# Shaping a minibinder against a plant protein

The target is SEED AND ROOT HAIR PROTECTIVE PROTEIN from Arabidopsis thaliana.

Target sequence: YYGNEADPETGKLIPIAVEGIIKCKSGGKTYPIQGATARIACVKVDAYGNELVPISILSSKTDAKGYFIATIFPSQLRAGRTVTKCKTYLYKSPLADCDFPTDVNKGVRGQPLSTYRILQDKSFKLYWAGPFFYTSEPTYY

Starting binder: MDRKEVAKELRELAKKLKAKAKKTKDEERKRVLNIAKLMAEQQADQLENYEIEEGEGFFEDVLEFFKKILKQ

Structure prediction before any mutation:
Amino acid sequence: YYGNEADPETGKLIPIAVEGIIKCKSGGKTYPIQGATARIACVKVDAYGNELVPISILSSKTDAKGYFIATIFPSQLRAGRTVTKCKTYLYKSPLADCDFPTDVNKGVRGQPLSTYRILQDKSFKLYWAGPFFYTSEPTYY
Amino acid sequence: MDRKEVAKELRELAKKLKAKAKKTKDEERKRVLNIAKLMAEQQADQLENYEIEEGEGFFEDVLEFFKKILKQ
């Protein structure tokens, strides 16, 4: 479960942040994609443990280094609800010549949140996702 | 609260976070400020462009979160 940690000073639940990198892999080279987006989707859970309709958000557009951020605030949910089974997906590439998603690091099927750190100020829990890759051509299987 | 007004306030907070990050020497604090700036912009984009579910007090909590980081 995510979003159930509270700031001990305020008693308010701290938000979950997901950061990552999106790149293009084409012609034997890799380079960051600026302007791409990822999607973070989580299962909502009520106070009885029942799974509800998922919540889905889009990340920021990646910067010149291919970096994105997305944030889920626990207060976006009704009281007593949390999120679980959060996954990060490739959503959109702005490059017409590099817009075929790959499943590297589960970019297509969704990468579960796992690796995180709490920065010194403890304002949010920061998860790492990816790196994720687009290619210029579909993979045949 | 009106979601357009909240989005506008978030973008103003993002500008202040960016400006403070430029003046900050501590590398970890600078990183937190730059991440918070991106978080504020991402939240503003969501409010402007998508209908999202929200709990009671969501807008207030989001704004106070960024204001708190800016003050630290």

None of these binders has been made or tested, so every structure and binding effect is a prediction.

## Around the target's Arg117 to Phe124

Is binding preserved, improved, or reduced when the starting binder, our first template, takes the swaps glutamate 28 to phenylalanine, arginine 31 to tyrosine and phenylalanine 58 to leucine? Reduced, by prediction, so the template stays. The binder loses a hydrogen bond to the target's Gln120 backbone and a salt bridge to its Glu19, while Leu58 falls short of target Phe73. Any of these losses could be responsible.

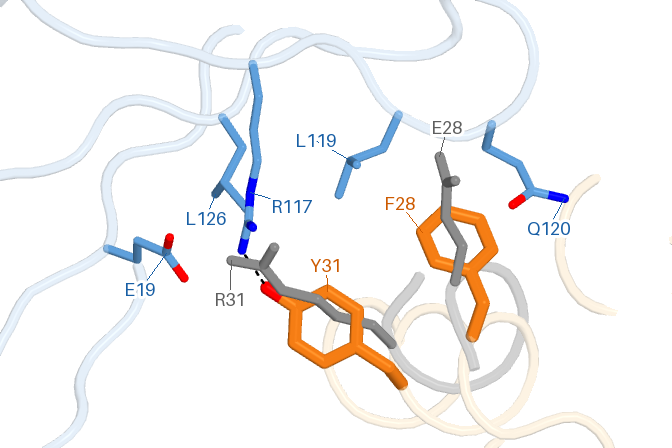
Arginine 31 to tyrosine and glutamate 28 to phenylalanine, old side chains gray and new orange, with target Glu19, Arg117 and Gln120 in blue. Throughout, dashed lines are the polar contacts of just the one model drawn; a bond that most other predictions lack is treated as absent in the text.

Does changing glutamate 28 to tyrosine, glutamate 53 to asparagine and valine 62 to leucine help or hurt? Neither, in the model, and the template stands. Tyr28 retains the hydrogen bond to target Gln120, and Leu62 still rests on target Phe73. Salt bridges to the target's Lys44 and Lys12 disappear, perhaps offset by new hydrogen bonds elsewhere.

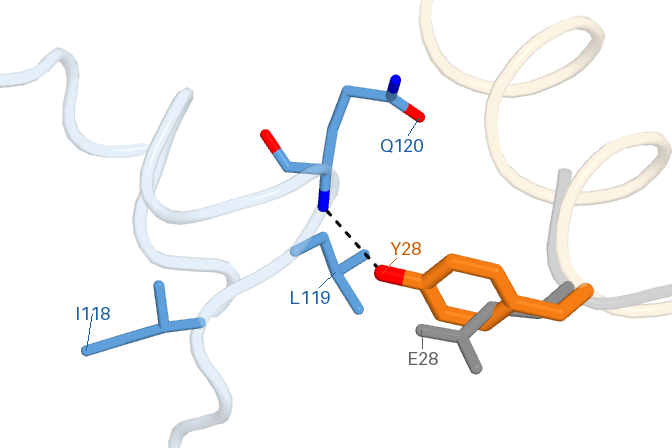
Glutamate 28 to tyrosine, beside target Leu119 and Gln120.

Any binding penalty from glutamate 28 to serine, arginine 29 to glycine and phenylalanine 65 to histidine? None predicted, and no bonus either, so these are dropped. Ser28 only grazes target Gln120, suggesting that hydrogen bond is dispensable. His65 loses target Phe124, but its ring still covers the target's Pro15, Phe73 and Ser123.

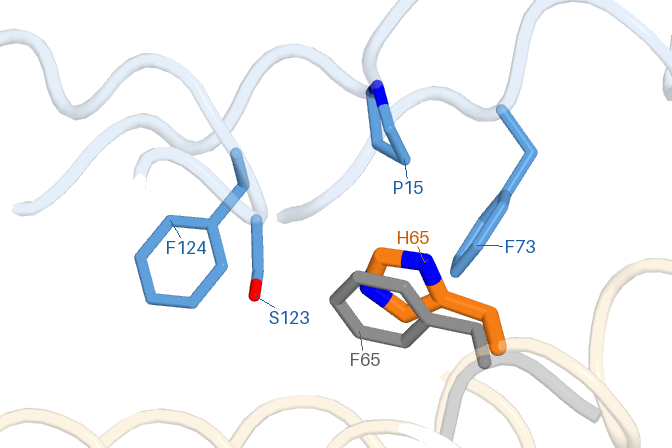
Phenylalanine 65 to histidine, among target Pro15, Phe73, Ser123 and Phe124.

Is binding preserved, improved, or reduced following isoleucine 35 to leucine and glutamate 54 to phenylalanine? Improved, as computed, and this becomes the template. Leu35, in the binder's second helix, keeps target Phe124 but leaves target Ile69. In the following loop, Phe54 lies against target Gln76, which glutamate hardly reached. That added surface may help, though this step cannot separate the swaps.

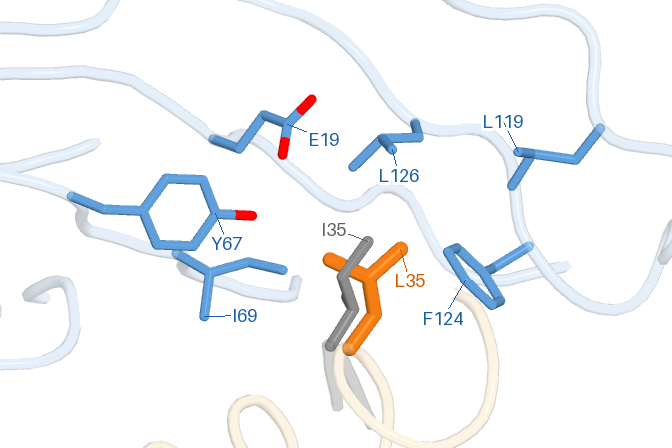
Isoleucine 35 to leucine, near target Ile69 and Phe124.

## Toward the target's Phe73 and Ser75, and the binder's outer parts

Do valine 32 to isoleucine, glutamine 43 to valine and aspartate 61 to glutamate help or hurt? They help predicted binding slightly, and all join the template. The larger Ile32 adds target Leu119. In the third helix, the longer Glu61 reaches the target's Phe73 and Ser75 backbone. These gains apparently outweigh losses that include the hydrogen bond from binder position 43 to target Thr71.

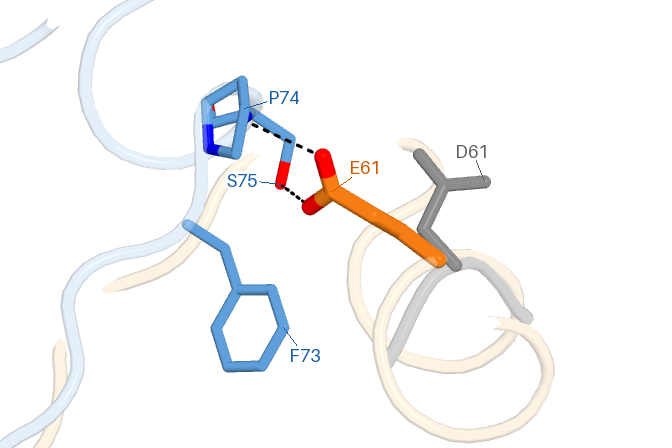
Aspartate 61 to glutamate, beside target Phe73, Pro74 and Ser75.

Is there a penalty for returning isoleucine 32 to valine while changing phenylalanine 54 to threonine? None is computed, nor any bonus, so the template holds. Val32 keeps target Leu119 while losing target Asp121. Phe54 by now only brushes target Gln76, so threonine probably has little to forfeit.

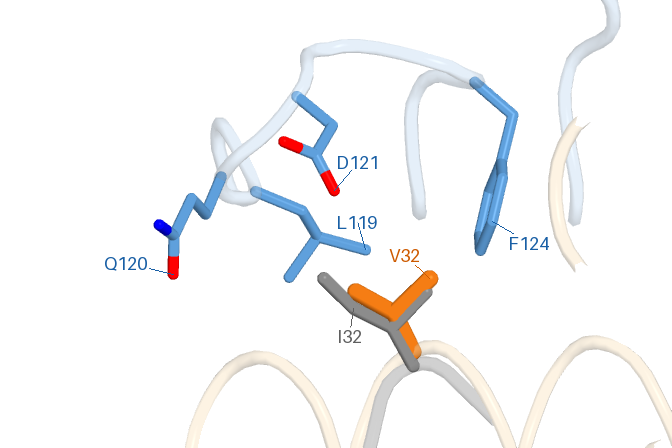
Isoleucine 32 to valine, near target Leu119 and Asp121.

What becomes of binding after aspartate 2 to threonine and lysine 23 to arginine? It is predicted to be preserved, and the template is unchanged. Position 2 lies near the binder's beginning and position 23 in its first helix. Neither has lasting contact with the target, before or after.

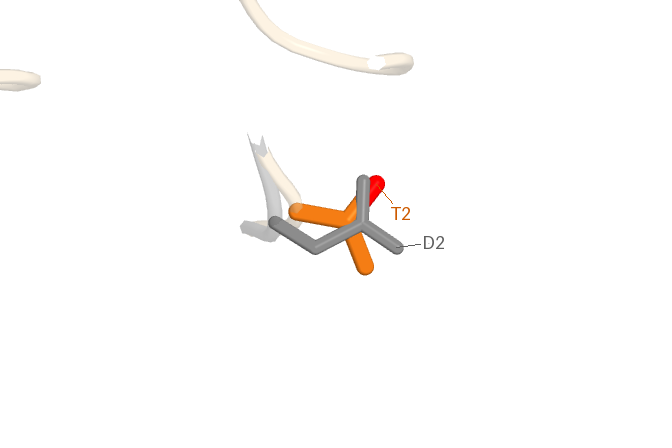
Aspartate 2 to threonine, with no target residue near enough to draw.

Does pairing aspartate 45 to glutamate with glycine 55 to proline help or hurt? It hurts modelled binding, and the pair is discarded. Glu45 scarcely meets the target. Pro55 settles against the target's Ser75 and Gln76, but the binder's Glu53 backbone loses its hydrogen bond to that glutamine. Proline restricts a loop that glycine leaves flexible, which may be costly in this setting.

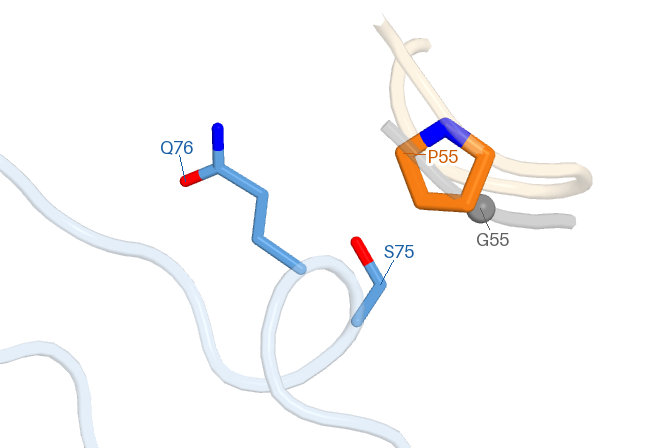
Glycine 55 to proline, beside target Ser75 and Gln76.

## The strand at the target's Leu58, and its acidic loops

Any penalty from leucine 35 to isoleucine with glutamine 46 to asparagine? None; the prediction is a slight bonus, and both enter the template. Ile35 regains target Ile69, and the shorter Asn46 keeps the hydrogen bond to the target's Leu58 backbone. The binder's Tyr50 also gains contact with target Ser56 and Ile57, so the benefit may be partly indirect.

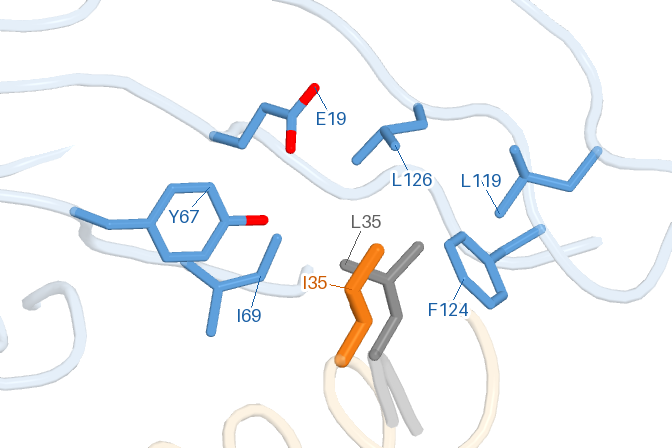
Leucine 35 to isoleucine, near target Ile69 and Phe124.

Is binding preserved, improved, or reduced by glycine 55 to proline with glutamine 72 to arginine? Preserved, in the prediction, so the template stays. At the binder's tip, Arg72 forms salt bridges with the target's Asp7 and Glu9 and hydrogen bonds with its Asp121 and Ser123. Pro55, however, loses glycine's backbone hydrogen bond to target Ser75. A gain and a cost may be cancelling.

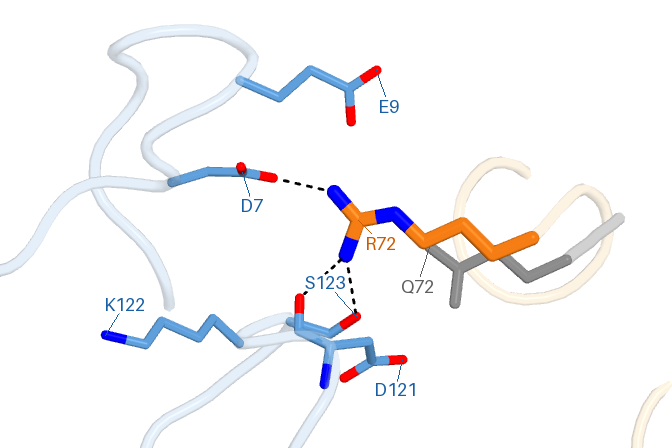
Glutamine 72 to arginine, among target Asp7, Glu9, Asp121 and Ser123.

## The middle of the binder's second helix

Do arginine 31 to isoleucine, glutamine 42 to serine and isoleucine 69 to tyrosine help or hurt? They hurt slightly in the model and are left behind. Gln42 spans the backbones of target Leu58 and Thr71 with hydrogen bonds, whereas the short serine keeps only the bond to the threonine's side chain. Ile31 also gives up the salt bridge to target Glu19. A new hydrogen bond from Tyr69 to target Asp121 may soften these losses.

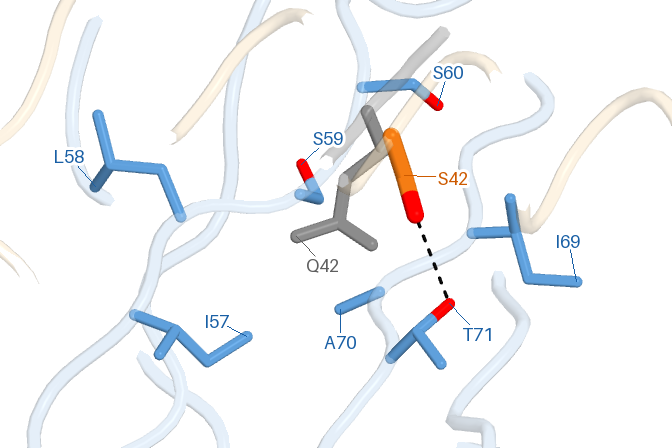
Glutamine 42 to serine, near target Leu58, Ser60 and Thr71.

Any binding penalty from lysine 18 to glutamate, glutamine 42 to aspartate and glutamate 53 to aspartate? Yes, a large predicted one, so the template remains. Position 18 is off the interface, and Asp53 gains a backbone hydrogen bond to target Gln76. Suspicion falls on Asp42, which trades its bonds to the target's Leu58 and Thr71 for one to its Ser60 backbone. A charged carboxylate is costly to bury and cannot donate hydrogen bonds as an amide does.

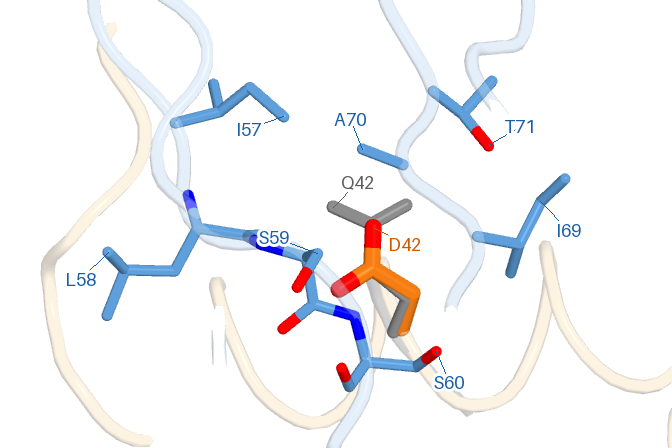
Glutamine 42 to aspartate, near target Leu58, Ser60 and Thr71.

How does binding fare after methionine 39 to glutamate, glutamate 56 to histidine and phenylalanine 65 to glutamine? It is predicted to fall sharply, and nothing carries forward. Glu39 hydrogen-bonds to the target's Thr71 but abandons its nonpolar Ile69 and Phe124. Gln65 loses nearly all the packing of the ring, much of which histidine retained earlier. Putting polar groups against this hydrophobic surface is the likely trouble, though each swap's share is unknown.

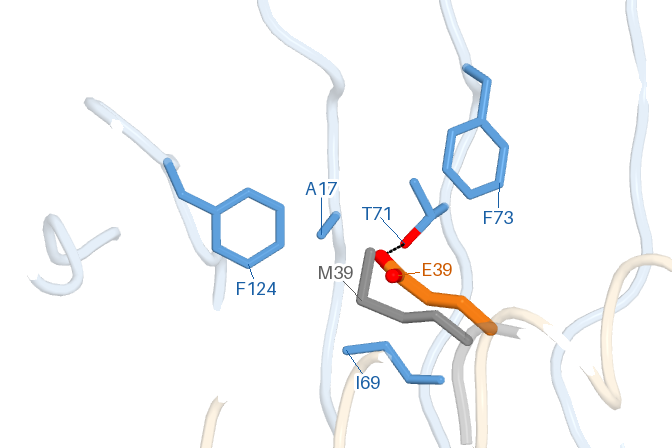
Methionine 39 to glutamate, among target Ile69, Thr71, Phe73 and Phe124.

Does a step combining asparagine 46 to tryptophan, glutamate 53 to tyrosine and valine 62 to leucine help or hurt? It hurts computed binding badly, and the template stands. Trp46 rests on target Ile57 without the hydrogen bond to target Leu58, and the binder's Gln42 and Tyr50 lose hydrogen bonds too. Since Leu62 appeared in a neutral step and position 53 has little contact here, the bulky tryptophan is the leading suspect.

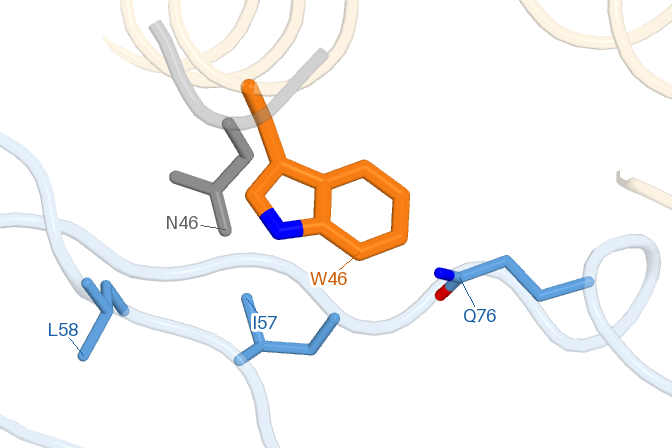
Asparagine 46 to tryptophan, near target Ile57, Leu58 and Gln76.

## The target's Glu19 patch and the binder's tip

Is there a price for arginine 31 to phenylalanine with glutamine 72 to arginine? None is predicted, and no reward, so neither is adopted. Phe31 exchanges the salt bridge to the target's Glu19 for packing against its Arg117 and Leu126. Arg72 pairs with target Asp7, Glu9 and Asp121, yet attractive new contacts do not guarantee a net gain.

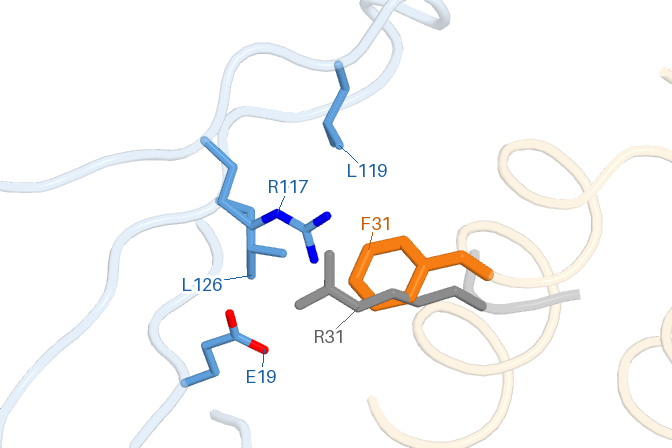
Arginine 31 to phenylalanine, beside target Glu19, Arg117 and Leu126.

Is binding preserved, improved, or reduced following isoleucine 35 to leucine, aspartate 45 to glutamate and glutamine 72 to arginine? Slightly improved, by prediction, and all are kept. Leu35 holds target Phe124 while releasing target Ile69, and Glu45 stays clear of the target. Arg72 again meets the target's Asp7, Glu9 and Asp121. This charge pairing is a plausible source of the gain, although its earlier appearances, with other partners, only broke even.

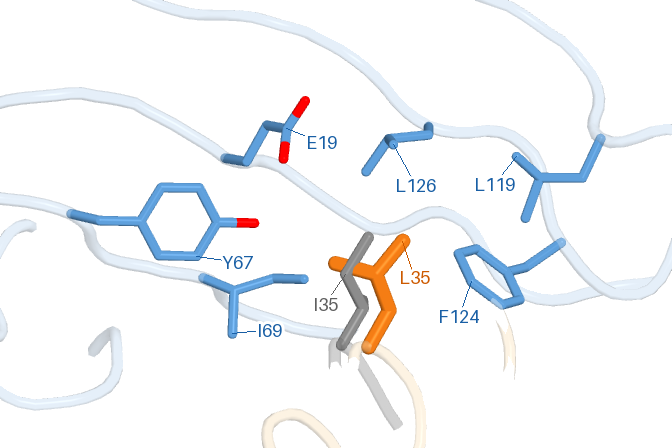
Isoleucine 35 to leucine, with target Tyr67, Ile69 and Phe124.

## The whole interface

That step gives the best design, predicted to bind far better than the start, with a confidently modelled interface. It differs from the start at Ile32, Leu35, Val43, Glu45, Asn46, Phe54, Glu61 and Arg72.

Final binder: MDRKEVAKELRELAKKLKAKAKKTKDEERKRILNLAKLMAEQVAENLENYEIEFGEGFFEEVLEFFKKILKR

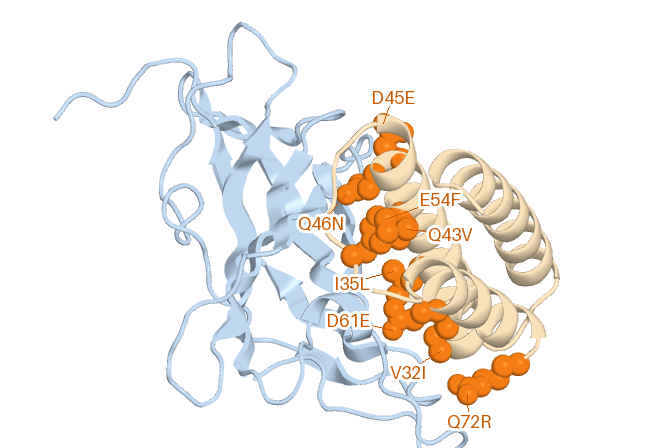
The final complex, with the target pale blue, the binder pale orange and side chains that differ from the start as orange spheres.

What, then, does this target want? The predictions favor nonpolar cover for its Ile69, Phe73 and Phe124, supplied by the binder's Met39, Val62, Ile69 and rings at 58, 65 and 66. Leucine and isoleucine both serve at binder position 35. They also favor neutral amides along the target's exposed backbone: glutamine at 42 to bridge target Leu58 and Thr71, and asparagine or glutamine at 46. At the margins, binder Glu61 against target Ser75 and binder Arg72 against the acidic loops accompany small gains.

And what should a binder avoid? The largest predicted losses come with aspartate at 42, tryptophan at 46, and glutamate at 39 together with glutamine at 65, while proline at 55 never accompanies a gain. Because every step changes several residues, these preferences remain inferences from the modelled contacts.